# Antibody Fv substitutions against a Treponema HTH deoR-type domain-containing protein

Target sequence: MKKLNAQERVFEIIELLYAHQVSGLNNKELATLLKTTEANVCRDMAVFERYGYVARNSQYRWRLSPKFGGIAGHIMRAFQQAKLEIAREEAEYASAMQ

Starting Fv, numbered sequentially along each chain: VH: EVQLVESGGNLVQPGGSLRLSCEVSGFPLGQAAMSWVRQAPGQGLEWLSIIKPFGRTYYAESVKDRFTISRPDSKNTLYLQMNSLRAEDTGTYFCARVDLLLRYAMAVWGQGTTVTVSS VL: DIQMTQSPSSLSASVGDRVTITCQASQDIDDDLNWYQQKPGKAPKLLIYGATNLHTGVSSKFSGSGSGTHFTLTISSLQPEDIATYYCQQNDDYPWSFGGGTKVEIK

Modelled complex:
């Protein structure tokens, strides 16, 4: 893997944590895998944590936050509601066609 | 124990389509990085494609827009959909598990399945 | 795209010989180079990852070195079971690519 800038590291960290969601990864492991310093990882993870996208497990290792599940759930509910509204609108036109 | 078993290799005419399967066991496929590699008869290895843990894909230029790597969530099977097949696509096709902790090396390989494209 | 040039394309050596295979990249790939062994009729097997790291379960007779554009695989004492074709592979940037292979035989 070629060296990543700070923005690119964000996306690769998501990939790595997803692949290791059960065990988690610590800062040293992330730094090795990203070919960067622990200082950079520390700064990256501080931002992830501040915005609520990562959490520590019981072994004090990083994993993706349940927030990812919440976002997906809200998106799916939004689509389901739109589908119901479209169906109601179509029924109004069908009723008027009588 | 980790195992990969390819299947679906067959004789097909140029312009035809074929879907290869790679059935996995011993690890959860849905979060794995997986790759396809082929080898023409008597030739070297050619990397074809990867699917990364979060689903992003990359392809070799020789197969881009013709081949599609996928792993549907409800199955324990990796696929390679091959369309617009050409004679130069003839070879043995291997699936491999890419290990992120081994710096994305292809650490586990299947036995291969043979595809022949001829008139 | 990154081209990998492997040499020699084939070699023949005696049992016990030290064998060196080289691989050259068309651009700097840091240490993002892997080595594979393929025996006739078999799938490839990972030997070395990240230019120098021996994969678990692989004999310590194999060693890798290099970074940047020039890499070597060394077999410290060639044995009959090492008859195979050896491939280098870069995974620095997509698309990934293999070298042309080195076929190793016993005299």
């Amino acid at each position: 893997m070629k060296k990543l800038n700070a923005q690119e590291r964000v996306f690769e960290i998501i990939e790595l944590l997803y692949a290791h969601q059960v065990s988690g990864l610590n800062n040293k492991e992330l730094a090795t895998l990203l070919k960067t310093t622990e200082a950079n990882v520390c700064r990256d993870m501080a931002v992830f944590e501040r915005y609520g996208y990562v959490a520590r497990n019981s072994q004090y290792r990083w994993r993706l936050s349940p927030k990812f599940g919440g976002i997906a759930g809200h998106i799916m509910r939004a689509f389901q509601q739109a589908k119901l509204e479209i169906a109601r609108e179509e029924a109004e036109y069908a009723s008027a066609m009588q | 124990e980790v195992q990969l078993v390819e299947s679906g290799g067959n004789l097909v005419q140029p312009g035809g389509s074929l879907r290869l399967s790679c059935e996995v066991s011993g690890f959860p496929l849905g979060q794995a990085a997986m790759s396809w590699v082929r080898q023409a008869p008597g030739q070297g290895l050619e990397w074809l494609s990867i699917i990364k843990p979060f689903g992003r894909t990359y392809y070799a230029e020789s197969v881009k827009d013709r081949f599609t790597i996928s792993r549907p969530d409800s199955k324990n099977t990796l696929y390679l959909q091959m369309n617009s097949l050409r004679a130069e696509d003839t070879g043995t096709y291997f699936c491999a598990r890419v290990d992120l902790l081994l710096r994305y090396a292809m650490a586990v390989w299947g036995q291969g399945t043979t595809v022949t494209v001829s008139s | 795209d990154i081209q990998m040039t492997q040499s020699p394309s084939s070699l023949s050596a005696s049992v016990g010989d030290r064998v060196t295979i080289t691989c050259q990249a068309s651009q700097d790939i840091d240490d993002d180079l892997n080595w594979y062994q393929q025996k006739p009729g078999k799938a490839p097997k990972l030997l070395i990852y990240g230019a120098t790291n021996l994969h678990t379960g692989v004999s310590s007779k194999f060693s890798g070195s290099g970074s940047g554009t020039h890499f070597t695989l060394t077999i410290s004492s060639l044995q009959p079971e090492d008859i195979a074709t050896y491939y280098c592979q870069q995974n620095d940037d997509y698309p990934w690519s293999f070298g042309g292979g080195t076929k190793v035989e016993i005299k």

All structures and binding effects were computed rather than measured.

## Step 1: heavy L100Y, light D92W

Heavy L100 lay against target L16, and light D92 touched target K2 and shared a backbone hydrogen bond with it. The substitutions rendered the Fv a more potent predicted binder, and it became the current lead. Heavy Y100 added target A19 and H20, while light W92 kept the bond and added target M1 and K35. The larger rings probably buried more surface, although heavy K52 and R56 also gained salt bridges.

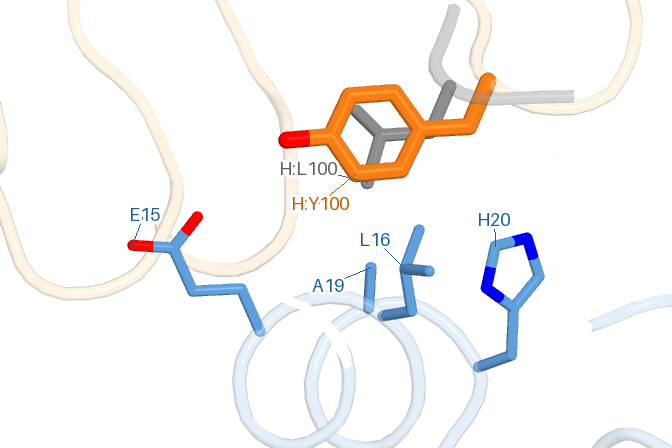
Heavy L100Y near target L16, A19 and H20, with the old side chain gray, the new one orange and target residues blue. These views use one predicted model apiece and draw its polar contacts as dashes; the discussion ignores those that don't recur across predictions.

## Step 2: heavy F54H, light D32N

Heavy F54 rested on target I14, E15 and Y18. Light D32 formed a salt bridge with target K35 and a hydrogen bond to the target M1 backbone. The predicted consequence for complex formation was a large loss, and the pair was dropped. No reliable binding geometry emerged, so the cost of a more polar ring or a lost charge could not be traced.

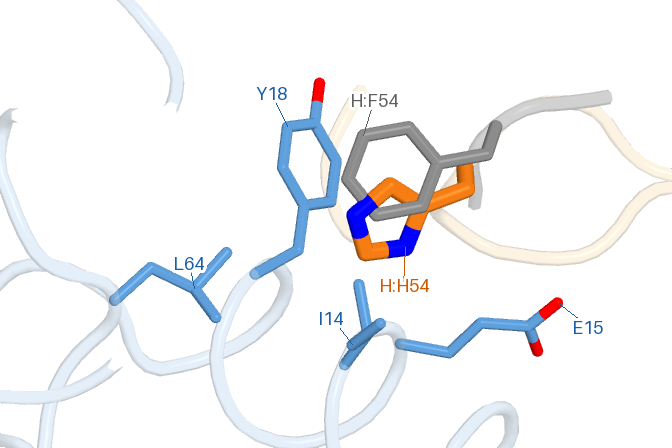
Heavy F54H with target I14, E15 and Y18.

## Step 3: heavy Q31L

Heavy Q31 contacted target Y18. As modelled, the variant was likely on par with the current lead, which was retained. Leucine also reached target Q21, apparently to little effect.

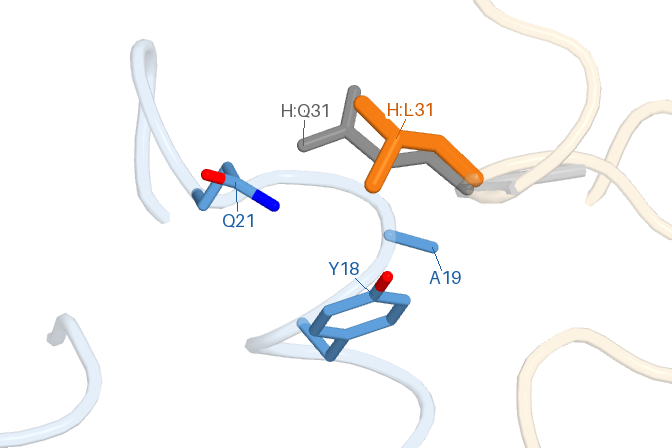
Heavy Q31L beside target Y18 and Q21.

## Step 4: heavy P53V, light D32I

Heavy P53, in CDR-H2, touched target Y18, and light D32 bonded to target M1 and K35. Predicted binding worsened, and neither substitution was kept. Valine preserved the Y18 contact, but isoleucine merely lay against K35. Losing the aspartate's polar bonds was a plausible cause, though the proline may also have mattered.

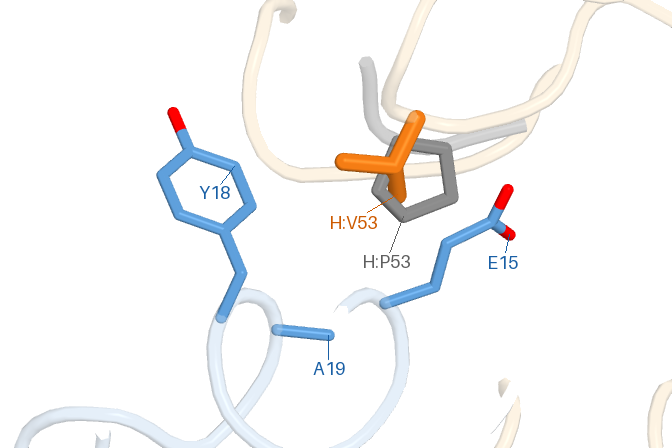
Heavy P53V with target E15, Y18 and A19.

## Step 5: heavy Q31A

This substitution shortened the CDR-H1 side chain resting on target Y18. The current lead was matched in predicted binding and stayed in place. Alanine only grazed target Y18 and A19, suggesting that the glutamine contributed little.

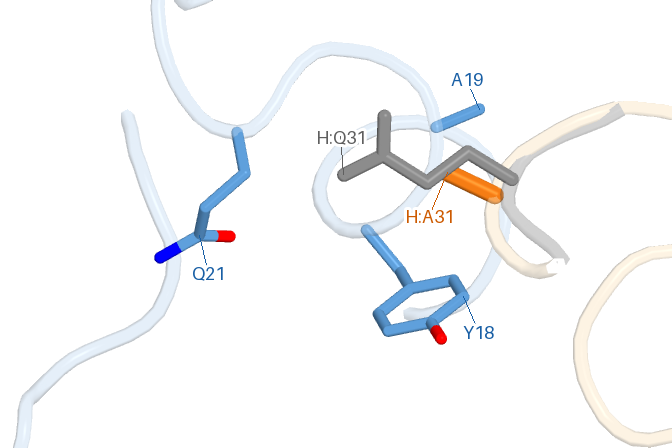
Heavy Q31A near target Y18 and A19.

## Step 6: heavy K52Q/L101A

Heavy K52 formed salt bridges with target E12 and E15, and heavy L101 touched target H20. The pair made the Fv a less potent predicted binder and was discarded. Glutamine scarcely reached E15, alanine made no stable contact, and heavy R56 lost its bridges to both glutamates. The acidic patch probably needed positive partners, although the alanine's share was unresolved.

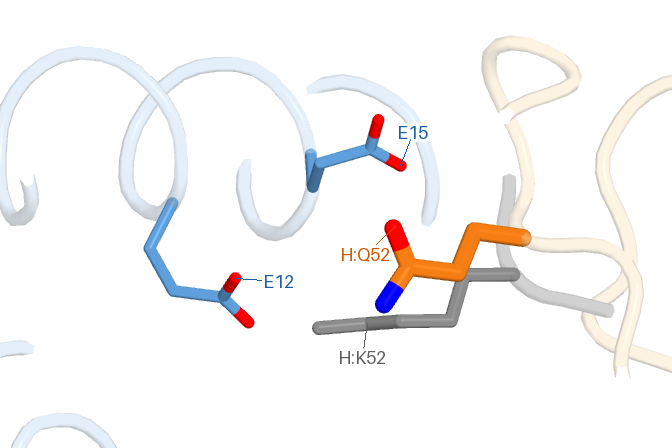
Heavy K52Q opposite target E12 and E15.

## Step 7: light D31W/W92Y

Light D31 paired with target K35, while light W92 covered target M1, K2 and K35. The pair made no appreciable difference to predicted complex formation and was not adopted. Light W31 traded the salt bridge for packing against K35, and light Y92 retained only its K2 interactions. Gains elsewhere, including a hydrogen bond from heavy Y100 to target E15, may have offset the losses.

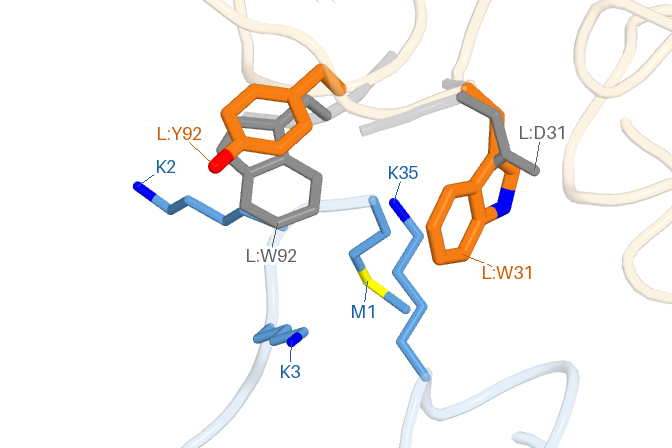
Light D31W/W92Y with target M1, K2 and K35.

## Step 8: heavy L101V

Heavy L101, in CDR-H3, lay against target H20. The variant was predicted to bind about as tightly as the current lead, which was kept. Valine made only marginal contact with H20, so the leucine's packing was probably of limited value.

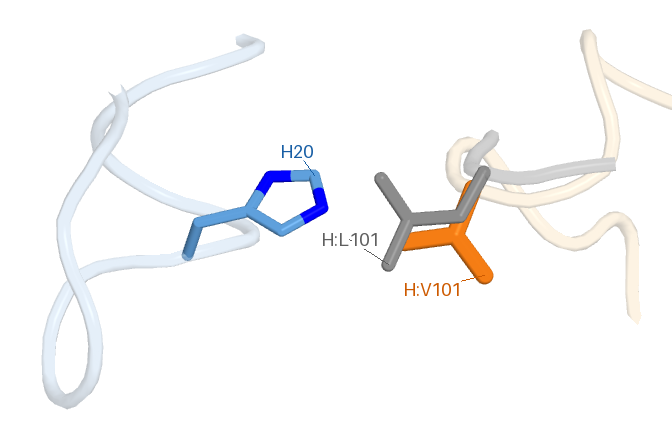
Heavy L101V beside target H20.

## Step 9: heavy F54L

Heavy F54 sat on a target helix at I14, E15 and Y18. Predicted binding improved, and the variant became the current lead. Leucine kept all these contacts and added a backbone hydrogen bond to E15. Heavy G30 gained one to target Y18, and heavy P53 reached target E15 and A19. A smaller hydrophobic side chain seemed to let the loops settle closer to the helix.

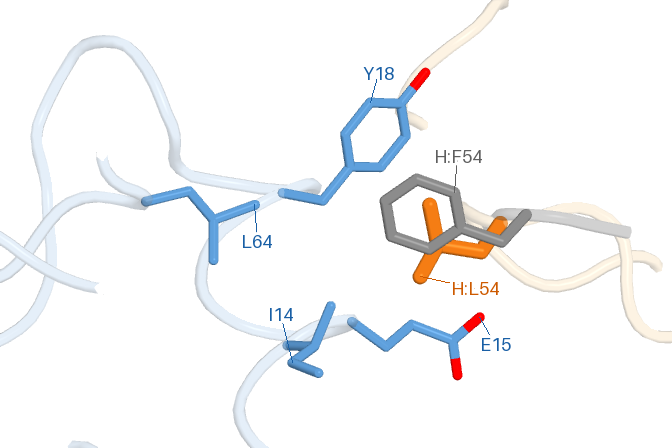
Heavy F54L against target I14, E15 and Y18.

## Step 10: heavy Q31L/L101M

Heavy Q31 touched target Y18, and heavy L101 touched target H20. The double variant outperformed the current lead in predicted binding and replaced it. Leucine added target Q21, and the longer, flexible methionine extended to target E29. The neutral result of step 3 pointed toward the methionine, but that test used an earlier lead and heavy L101M was never tried alone.

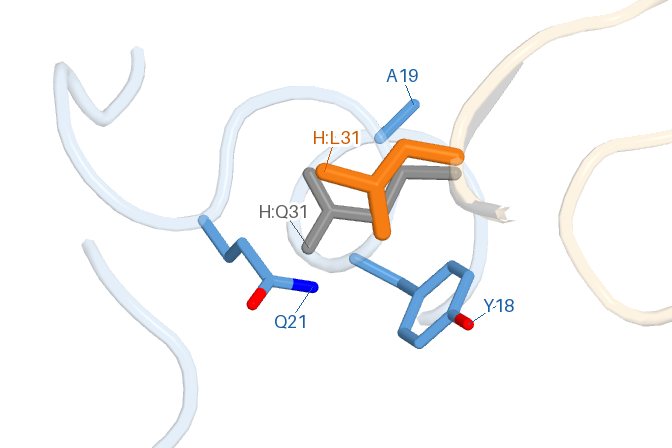
Heavy Q31L with target Y18, A19 and Q21.

## Step 11: heavy L54W

Heavy L54 contacted target I14, E15 and Y18, with a backbone hydrogen bond to E15. The substitution reduced predicted potency and was rejected. Tryptophan kept I14 and Y18 but lost E15, as well as disrupting packing on E15 by heavy K52 and P53. The heavy G30 bond to Y18 also disappeared. The bulky ring probably held the loops away from the helix.

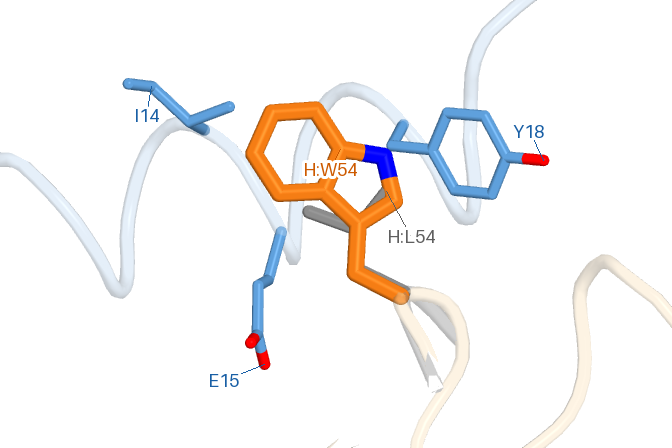
Heavy L54W against target I14, E15 and Y18.

## Step 12: heavy P53L/L54A

Together, heavy P53 and L54 covered target I14, E15, Y18 and A19. The computed effect on complex formation was a large loss, and the current lead stood. Both new residues formed backbone hydrogen bonds to E15, but alanine gave up the leucine's packing, and heavy K52 lost its E15 salt bridge. Too little hydrophobic bulk, a loop loosened without its proline, or both could have been responsible.

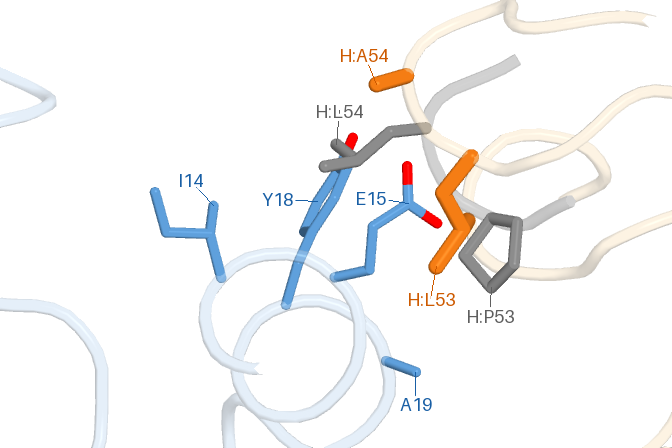
Heavy P53L/L54A with target I14, E15, Y18 and A19.

## Step 13: light D32F

Light D32, in CDR-L1, linked the target M1 backbone and target K35. The variant was likely a looser binder in the model and was set aside. Phenylalanine lay against K35 but made neither polar bond, and new backbone hydrogen bonds from light N91 and W92 to K35 did not compensate. This single substitution supported the inference that the carboxylate mattered.

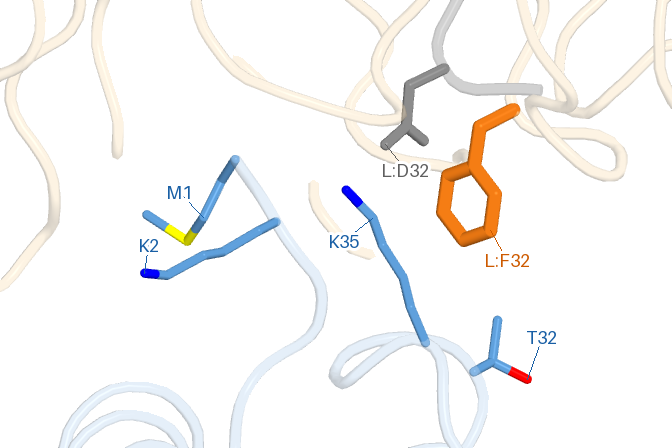
Light D32F near target M1 and K35.

## Step 14: heavy L31I, light D32A

Heavy L31 touched target Y18 and Q21, while light D32 held target M1 and K35. Predicted binding worsened, so the pair was not carried forward. Isoleucine lost Q21, and alanine only brushed M1. Given the earlier tolerance at heavy position 31, the missing aspartate was the likelier cause.

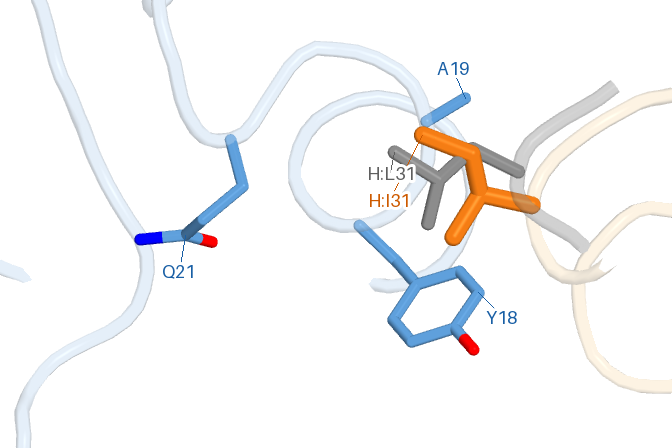
Heavy L31I near target Y18 and Q21.

## Step 15: heavy G30E/Y100K

Heavy G30 made a backbone hydrogen bond to target Y18, and heavy Y100 rested on target L16 and H20. The current lead remained the better predicted binder and was retained. Glutamate lost the bond, lysine kept only L16, and heavy K52 lost its salt bridge to target E15. Either new charge may have suited these uncharged contacts poorly.

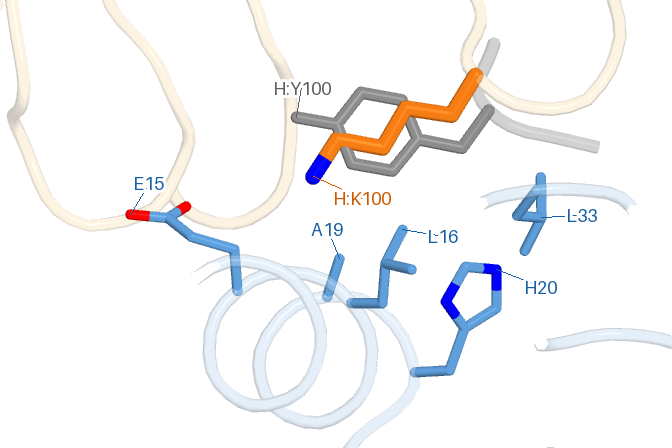
Heavy Y100K with target E15, L16 and H20.

## Step 16: heavy L31F

Heavy L31 lay against target Y18 and Q21. The substitution left the Fv neither more nor less potent in the prediction and was not kept. Phenylalanine touched the same residues, consistent with a permissive position.

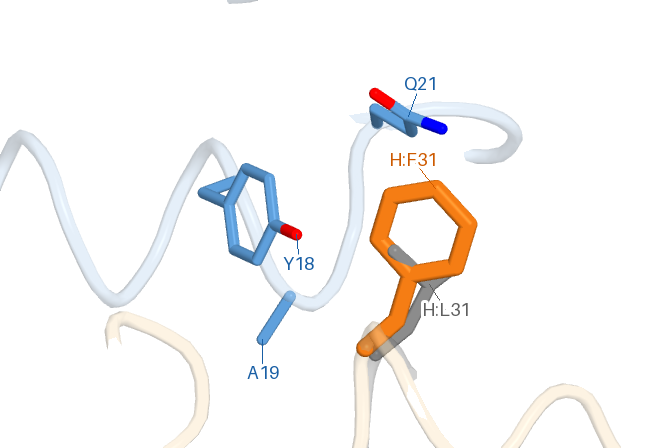
Heavy L31F beside target Y18 and Q21.

## Step 17: heavy G30I

Heavy G30 engaged target Y18 through a backbone hydrogen bond. Modelled complex formation was essentially unchanged, and the current lead stayed. The bond survived with isoleucine, suggesting that it did not require glycine.

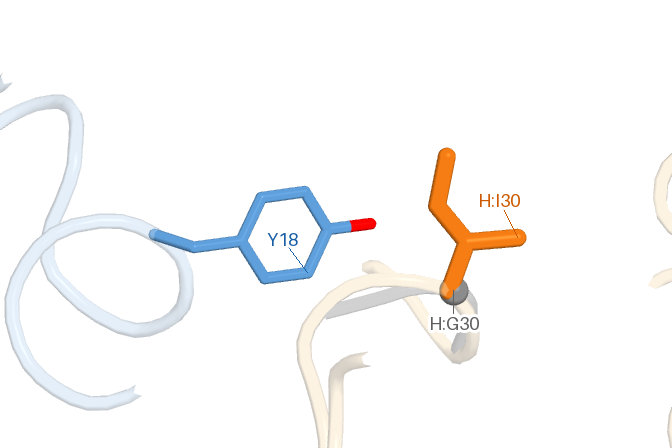
Heavy G30I next to target Y18.

## Step 18: heavy K52R/R103L

Heavy K52 bridged target E12 and E15, whereas heavy R103 sat near the like-charged target K35. The variant was predicted to bind more tightly and became the current lead. Arginine kept both salt bridges, leucine lightly touched target T32 and L33, and light W92 packed against K35. Relief of repulsion or the arginine's broader charged group could explain the gain, but neither substitution was tested alone.

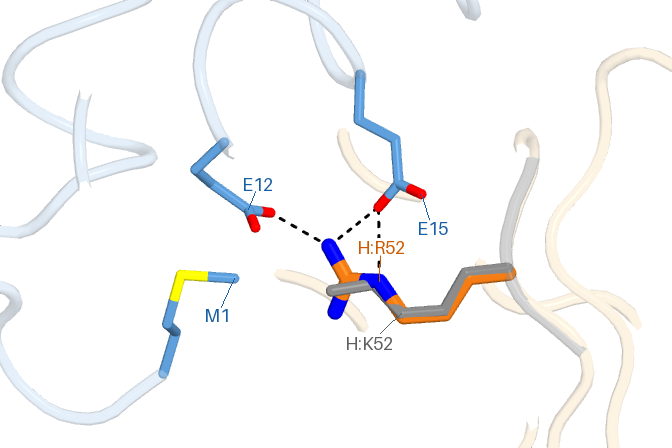
Heavy K52R opposite target E12 and E15.

## Final design

The best design carried heavy Q31L/K52R/F54L/L100Y/L101M/R103L and light D92W. It was predicted to bind far better than the starting Fv, with a confidently modelled interface.

Final sequence: VH: EVQLVESGGNLVQPGGSLRLSCEVSGFPLGLAAMSWVRQAPGQGLEWLSIIRPLGRTYYAESVKDRFTISRPDSKNTLYLQMNSLRAEDTGTYFCARVDYMLLYAMAVWGQGTTVTVSS VL: DIQMTQSPSSLSASVGDRVTITCQASQDIDDDLNWYQQKPGKAPKLLIYGATNLHTGVSSKFSGSGSGTHFTLTISSLQPEDIATYYCQQNWDYPWSFGGGTKVEIK

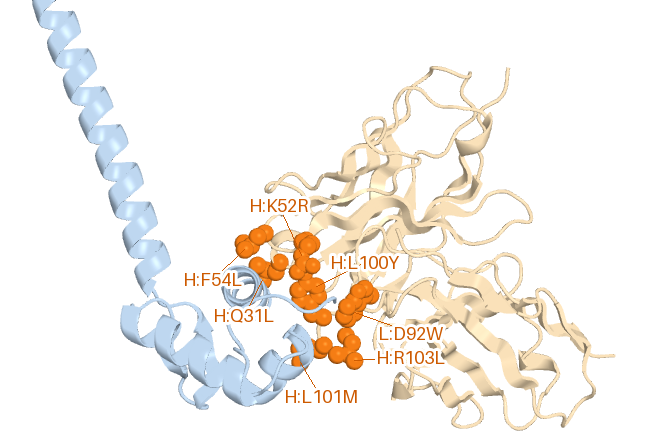
The final complex, with the target pale blue, the Fv pale orange and side chains that differ from the start as orange spheres.

## What the predictions favored

The predictions favored complementary charge at two sites. Target E12 and E15 were met by arginines at heavy positions 52 and 56. Target K35 was met by light D30, D31 and D32, and every variant lacking light D32 bound less well in the model. Light D93 paired with target K2.

Between these sites, the favored design relied on fitted packing. Leucine at heavy 54, beside heavy P53, suited target I14, E15 and Y18 better than phenylalanine or tryptophan. Heavy Y100 covered target L16 and H20, and heavy M101 reached target H20, L25 and E29. Heavy Y104 and light W92 lay against the target's N-terminus, which light N91 and W92 also held through backbone hydrogen bonds. Heavy position 31 accepted varied side chains.

The predictions argued most directly against excess bulk at heavy 54 and removal of light D32. Paired substitutions also cautioned against a tiny or polar residue at heavy 54, replacing heavy P53, neutralizing heavy 52, adding charge at heavy 30 or 100, and keeping a positive side chain near target K35.